# Fitting a helical minibinder to a loop surface

A loop offers a binder an awkward mixture: greasy side chains that favor burial, right beside charges and backbone groups that need new partners if they give up water. That is the problem at this site on a luciferase domain-containing protein from Streptomycetaceae.

Target sequence, possibly one domain of the protein: MTSPKRSGHPPLVSTDLPVEQLTQSAPVPLQERLRLAFAGLPGVQLGPSFVCVPGTRAGHLAPTVAHGPLEAFLAGTEFGHLHPPYDGSVHLMLPGPVAGRVVADGWGEPAQPPGSVLVYGPRDDEEAETVRELVLASYRFACGDDVPAPEGAAAPDGGDAARIVSAM

Starting minibinder, 77 residues: SEARPRRRLQALIAAFRRYLARGEEISDDDMRAFEQNYDSLRARASDEASRRVVQEAAEVRRAYREQQERNRRRRRR

Predicted starting complex, target first:
Amino acid sequence: MTSPKRSGHPPLVSTDLPVEQLTQSAPVPLQERLRLAFAGLPGVQLGPSFVCVPGTRAGHLAPTVAHGPLEAFLAGTEFGHLHPPYDGSVHLMLPGPVAGRVVADGWGEPAQPPGSVLVYGPRDDEEAETVRELVLASYRFACGDDVPAPEGAAAPDGGDAARIVSAM
Amino acid sequence: SEARPRRRLQALIAAFRRYLARGEEISDDDMRAFEQNYDSLRARASDEASRRVVQEAAEVRRAYREQQERNRRRRRR
Repeated sequence: MTSPKRSGHPPLVSTDLPVEQLTQSAPVPLQERLRLAFAGLPGVQLGPSFVCVPGTRAGHLAPTVAHGPLEAFLAGTEFGHLHPPYDGSVHLMLPGPVAGRVVADGWGEPAQPPGSVLVYGPRDDEEAETVRELVLASYRFACGDDVPAPEGAAAPDGGDAARIVSAM
Repeated sequence: SEARPRRRLQALIAAFRRYLARGEEISDDDMRAFEQNYDSLRARASDEASRRVVQEAAEVRRAYREQQERNRRRRRR
């Protein structure tokens, strides 16, 4: 995906758990646009996160379509989540090259587990479209539709280490 | 409840203190977010924990303003 770089300074993010975006928070209408994007994906049910704080809106993929690799999921079939409205950021599992590009272009920062990204909440309509495209990329990864070969960013290790997830 | 707004302002204070310790500037947008969270908690503070955090935020605000003034003089513009 070739998208523009995020403009301006990166937002402040807390260093202690739970990690949250502290500044440049997404306006509520844009957060709702992202929530609807999650909810509208075939086979996705929104619900509480297995791994993050109350108020998180997590995308859970129906088992019949959750054909992605283990690293496409945070826990169970949860492939990503929208943090509570006071935060507005999005936690996504992404293929390694995509995750690397998102960080390099300033759209987010590395998160736990390795290979996931904390995607900063969008500030306007153009950024909201970029973040929506990342949600779709995560969804396709979880469905097994787009599993690109790693190109330079290290993929997460398989097995038990890849399943350790920080509270978000 | 005051707990969520209190924790958020505490995290902002910690982040701003790191910038202050390095002599670094904070963007106008981030400063605005700090001010908004400060005003919000100050308006609703009803217990000692929240009032203490409001006082800490006020101290950080003053320290940052003093740093900005020093930086302006150093830049000579």

All structures and binding outcomes here are computed, not measured. Each round mutates the parent sequence, the best binder so far, and is compared with it.

## The central leucine and its polar neighbors

Q: Binder A11, in helix 1, rests against target L22, and A33, in helix 2, against target T23. What do A11→K and A33→V do?

A: Predicted affinity increases, and both mutations are kept. K11 retains the leucine contact, reaches target S14 and E20, forms a salt bridge with D16, and hydrogen-bonds to the backbone of D16 and P18. V33 still meets target T23. Lysine plausibly suits this acidic stretch, although the credit cannot be divided.

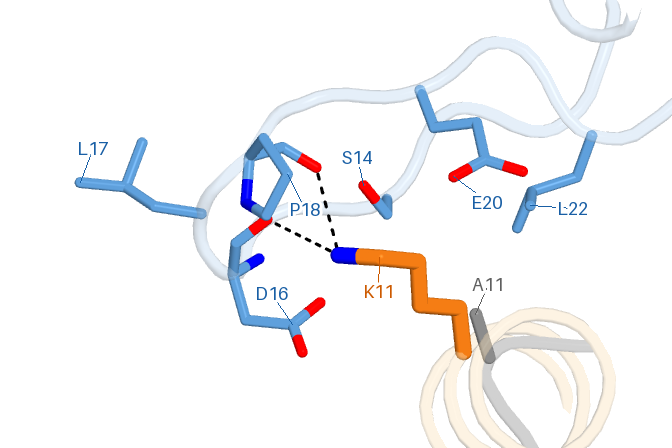
A11→K, with the old side chain gray, the new one orange, and target residues including D16, E20 and L22 blue. These views use one predicted model apiece and draw its polar contacts as dashes; some don't hold up in repeat predictions, and the text doesn't count them.

Q: Binder K11 holds that network, while R18 grazes target T15. What follows from K11→E with R18→Y?

A: Predicted affinity falls sharply, and the binder cannot be placed reliably. Repulsion between glutamate and target D16 and E20 is a likely cause, but tyrosine may contribute.

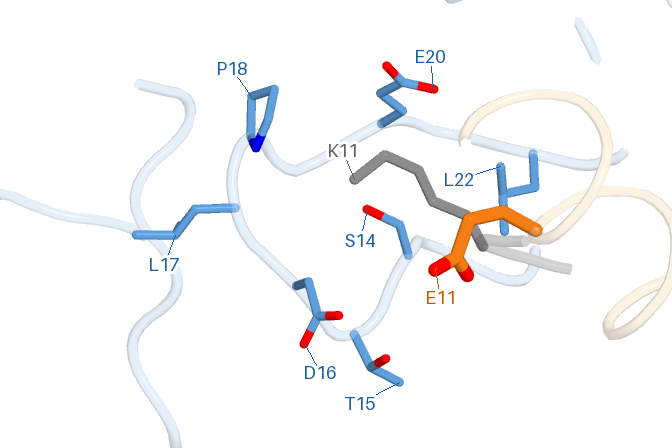
K11→E beside target S14, D16, E20 and L22.

Q: Binder D30, in helix 2, touches target L12 and T23 and hydrogen-bonds to the latter. How does D30→N fare?

A: It comes out far behind in the prediction, with no dependable binding geometry. Asparagine is nearly the same size, so the charge or hydrogen-bond accepting ability of the carboxylate probably matters.

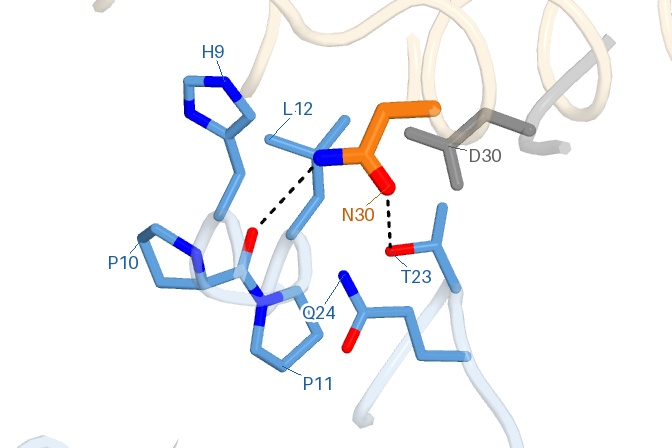
D30→N near target H9, L12, T23 and Q24.

## Along the two helices

Q: In helix 1, binder R4 lies against and hydrogen-bonds to target Y86, and R18 skims target T15. What about R4→A with R18→K?

A: The pair is expected to reduce affinity greatly. A4 has no lasting contact, and binder R8 and K11 lose hydrogen bonds to the target backbone. K18 settles against target T15 and K11 gains a salt bridge with target E20, apparently too little compensation. Either mutation could be responsible.

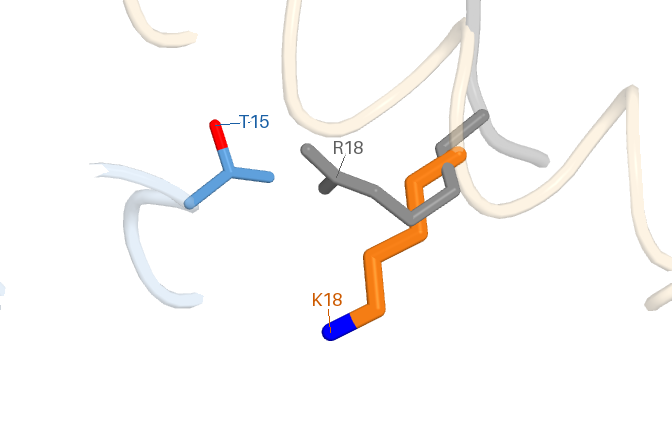
R18→K beside target T15.

Q: Binder L12, in helix 1, leans on target L22. What happens with L12→E?

A: Predicted affinity decreases steeply, and no trustworthy complex emerges. Holding a charge against a leucine probably costs hydration with little in return.

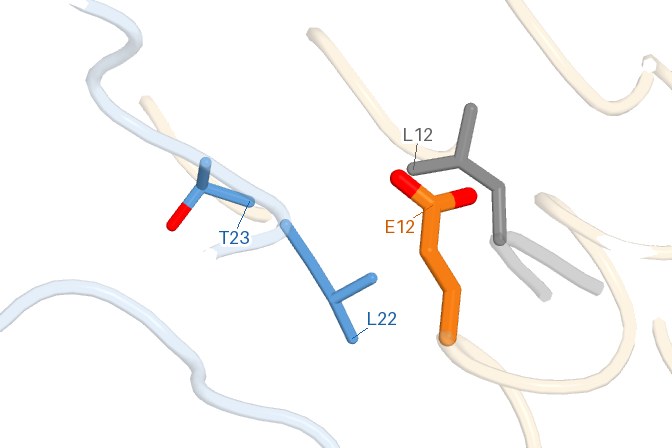
Binder L12→E near target L22 and T23.

Q: Binder R18 lightly brushes target T15, and V33 contacts target T23. How do R18→Y and V33→A compare?

A: Together they are predicted to be very harmful. Y18 finds no stable partner, while A33 still touches target T23. Binder R8 and K11 even add contacts, so the modelled interface does not explain the loss.

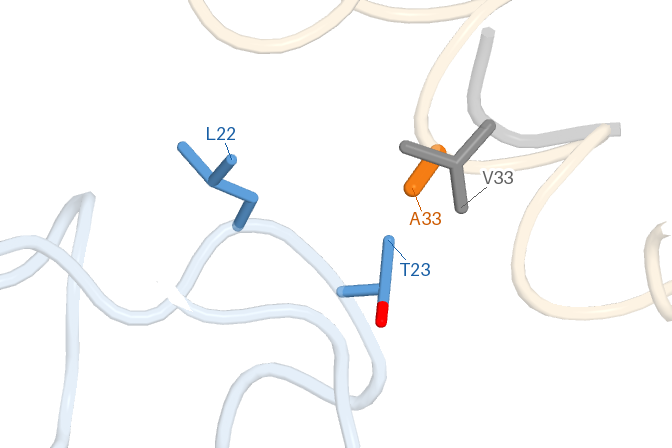
V33→A beside target L22 and T23.

## Around target L12

Q: Binder F16, in helix 1, sets its ring against target L12. What does F16→V do?

A: Predicted affinity rises, and V16 joins the parent sequence. Valine scarcely reaches the leucine, but the binder shifts. Its I26 meets target L12, K11 pairs with target E20, and D30 hydrogen-bonds to target Q24, while R4 and R8 give up some contacts. Removing bulk may allow better seating overall.

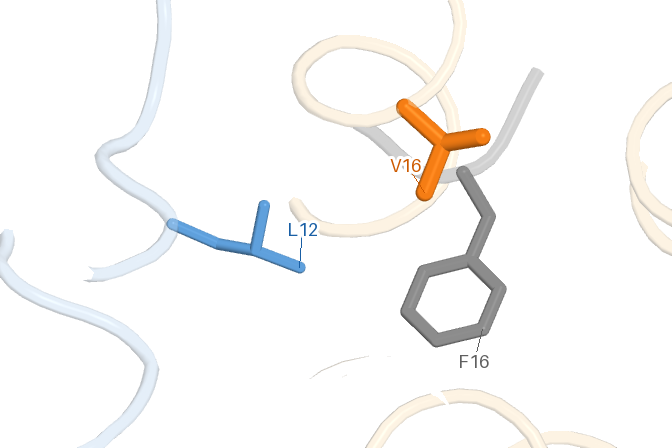
F16→V beside target L12.

Q: A helical turn along, binder Y19 also contacts target L12. How does Y19→V fare?

A: It comes out ahead in the prediction and is carried forward. V19 makes only marginal contact, but binder V16 now rests on target L12, and A15 on target V13. The smaller side chain probably lets its neighbors approach.

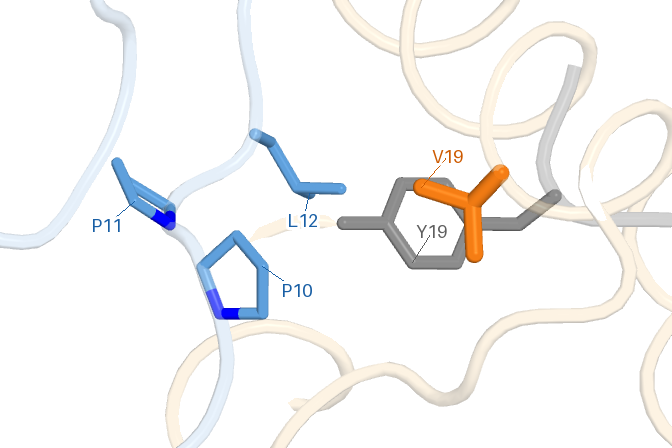
Y19→V near target P10, P11 and L12.

Q: Binder A15, in helix 1, nestles against target L12 and V13. What is the effect of A15→G?

A: Predicted affinity is about unchanged, and the parent sequence keeps alanine. Both contacts become faint, suggesting that the methyl group contributes little on balance.

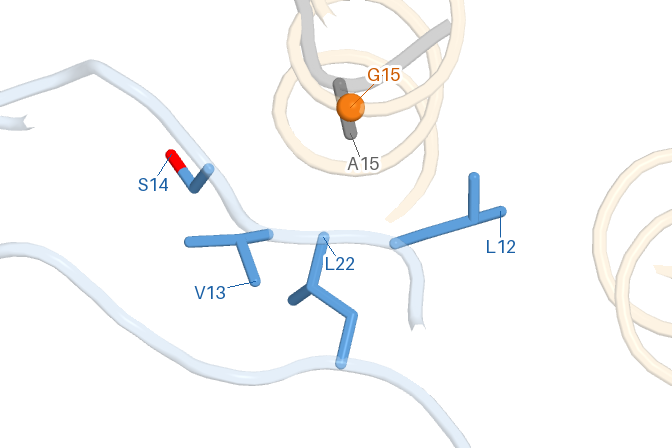
A15→G among target L12, V13, S14 and L22.

Q: Binder L12 touches target L22, while D30 contacts target L12 and hydrogen-bonds to target T23 and Q24. What do L12→M and D30→Y produce?

A: Predicted affinity falls a long way. The binder sits differently, with M12 disengaged and Y30 against target L22 and Y86, hydrogen-bonding to E20. Losing the aspartate is a plausible cause, given the D30→N round, but methionine's share is unknown.

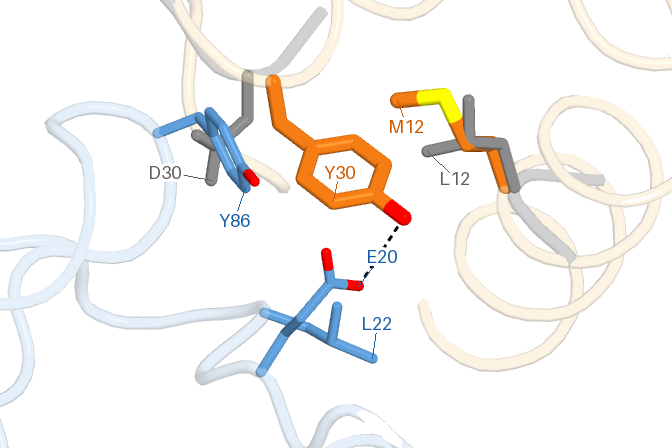
D30→Y and L12→M with target E20, L22 and Y86, the old binder overlaid on the new pose.

Q: Binder A15 still adjoins target L12 and V13. What happens with A15→W?

A: This is predicted to be strongly harmful. Tryptophan touches target L12, but the binder moves. Its V16 leaves that leucine, and R18 loses target T15 and a salt bridge with target E109, although R4 and R8 gain contacts. The large ring seems to crowd a close approach.

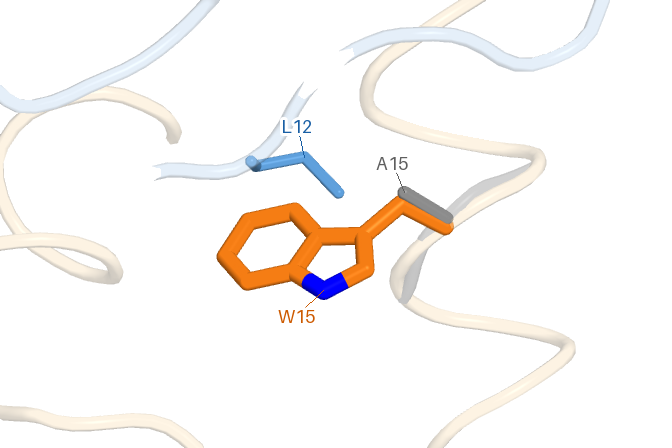
A15→W beside target L12, the old binder overlaid on the new pose.

## The helix 1 face and the connecting loop

Q: Binder A14 has no consistent partner, whereas R18 now touches target T15, hydrogen-bonds to the V13 backbone and pairs with E109. What do A14→G and R18→A do?

A: They are expected to enhance affinity, and both enter the parent sequence. G14 and A18 merely graze target T15, so the contacts do not explain the gain. Arginine's interactions may not repay the cost of immobilizing and dehydrating it, but neither mutation is tested alone.

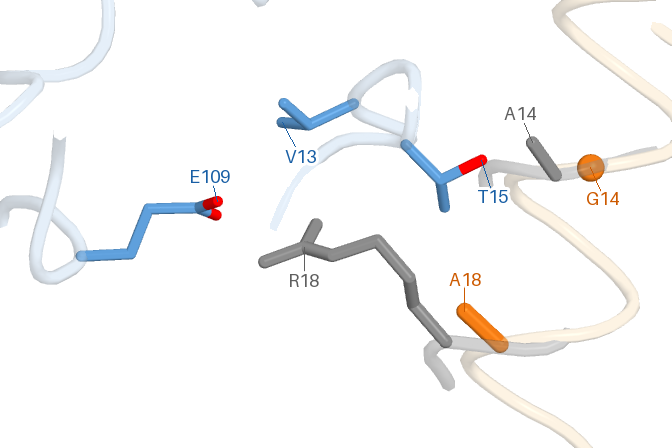
R18→A and A14→G near target V13, T15 and E109.

Q: Binder A15 meets target L12, and S27, in the connecting loop, meets target H9. What comes of A15→V with S27→Q?

A: The pair is predicted to be harmless but no advance, and is not kept. V15 additionally reaches target S14 and L22, and Q27 stays on target H9. Gains at binder R4 accompany losses at K11, V16 and I26, and the changes may simply cancel.

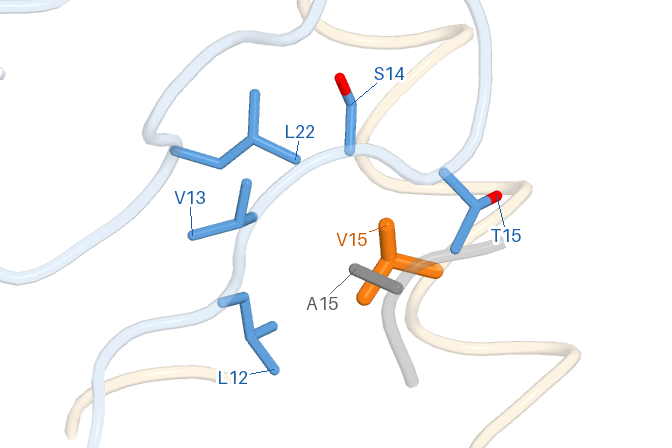
A15→V among target L12, S14 and L22.

Q: Binder L12 remains against target L22. How does L12→Q fare?

A: Predicted affinity decreases. Glutamine only skims target L22 and T23, although binder R8 gains contacts with target E20 and L22. Like the glutamate result, this suggests that a polar group is a poor substitute for leucine here.

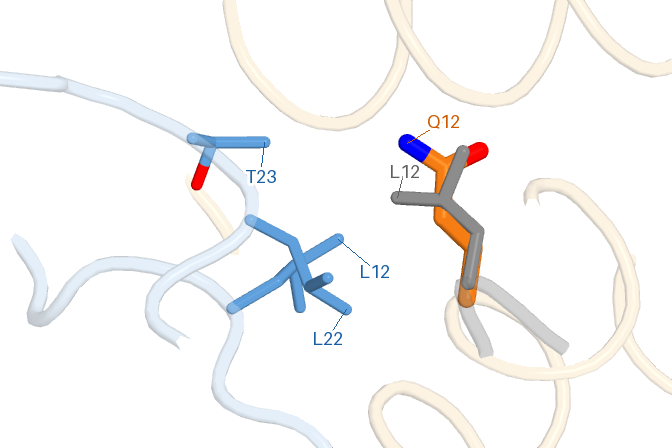
Binder L12→Q near target L12, L22 and T23.

Q: Binder I26, in the loop, lies against target L12. What does I26→M change?

A: Predicted affinity holds roughly level, so isoleucine stays. Methionine covers the same leucine, and the backbone of binder E25 gains a hydrogen bond to target H9. Either hydrophobic side chain appears adequate.

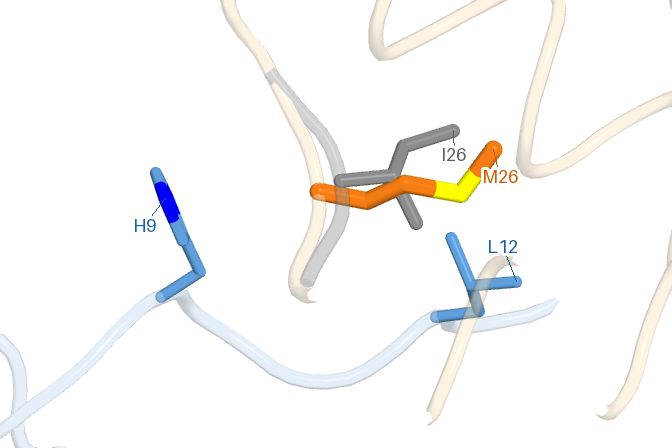
I26→M beside target H9 and L12.

## The interface as a whole

The best design carries A11→K, A14→G, F16→V, R18→A, Y19→V and A33→V. It comes out far ahead of the start in the prediction, with a confidently modelled interface.

Final sequence: SEARPRRRLQKLIGAVRAVLARGEEISDDDMRVFEQNYDSLRARASDEASRRVVQEAAEVRRAYREQQERNRRRRRR

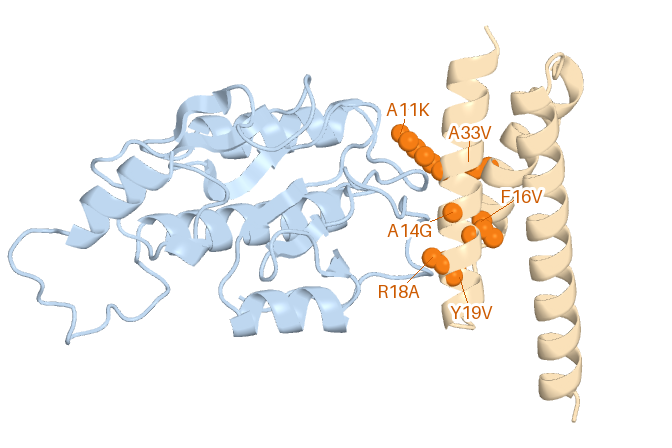
The final complex, with the target pale blue, the binder pale orange, and side chains that differ from the start as orange spheres.

The predictions favor covering the target's leucines with aliphatic side chains: binder L12 against target L22, and binder A15, V16 and I26 around target L12. Binder V33 and S27 extend the footprint to target T23 and H9, respectively. The favored polar contacts are aspartate at binder position 30, hydrogen-bonding to target T23 and Q24, and lysine at 11, pairing with target E20. Binder R8, never varied, holds the backbone of target L22.

Along helix 1, the predictions prefer modest size, with valine over the original aromatic rings at 16 and 19, and glycine at 14 together with alanine at 18. They disfavor tryptophan at 15, polar replacements at 12, loss of the carboxylate at 30 and, less certainly, an acid at 11.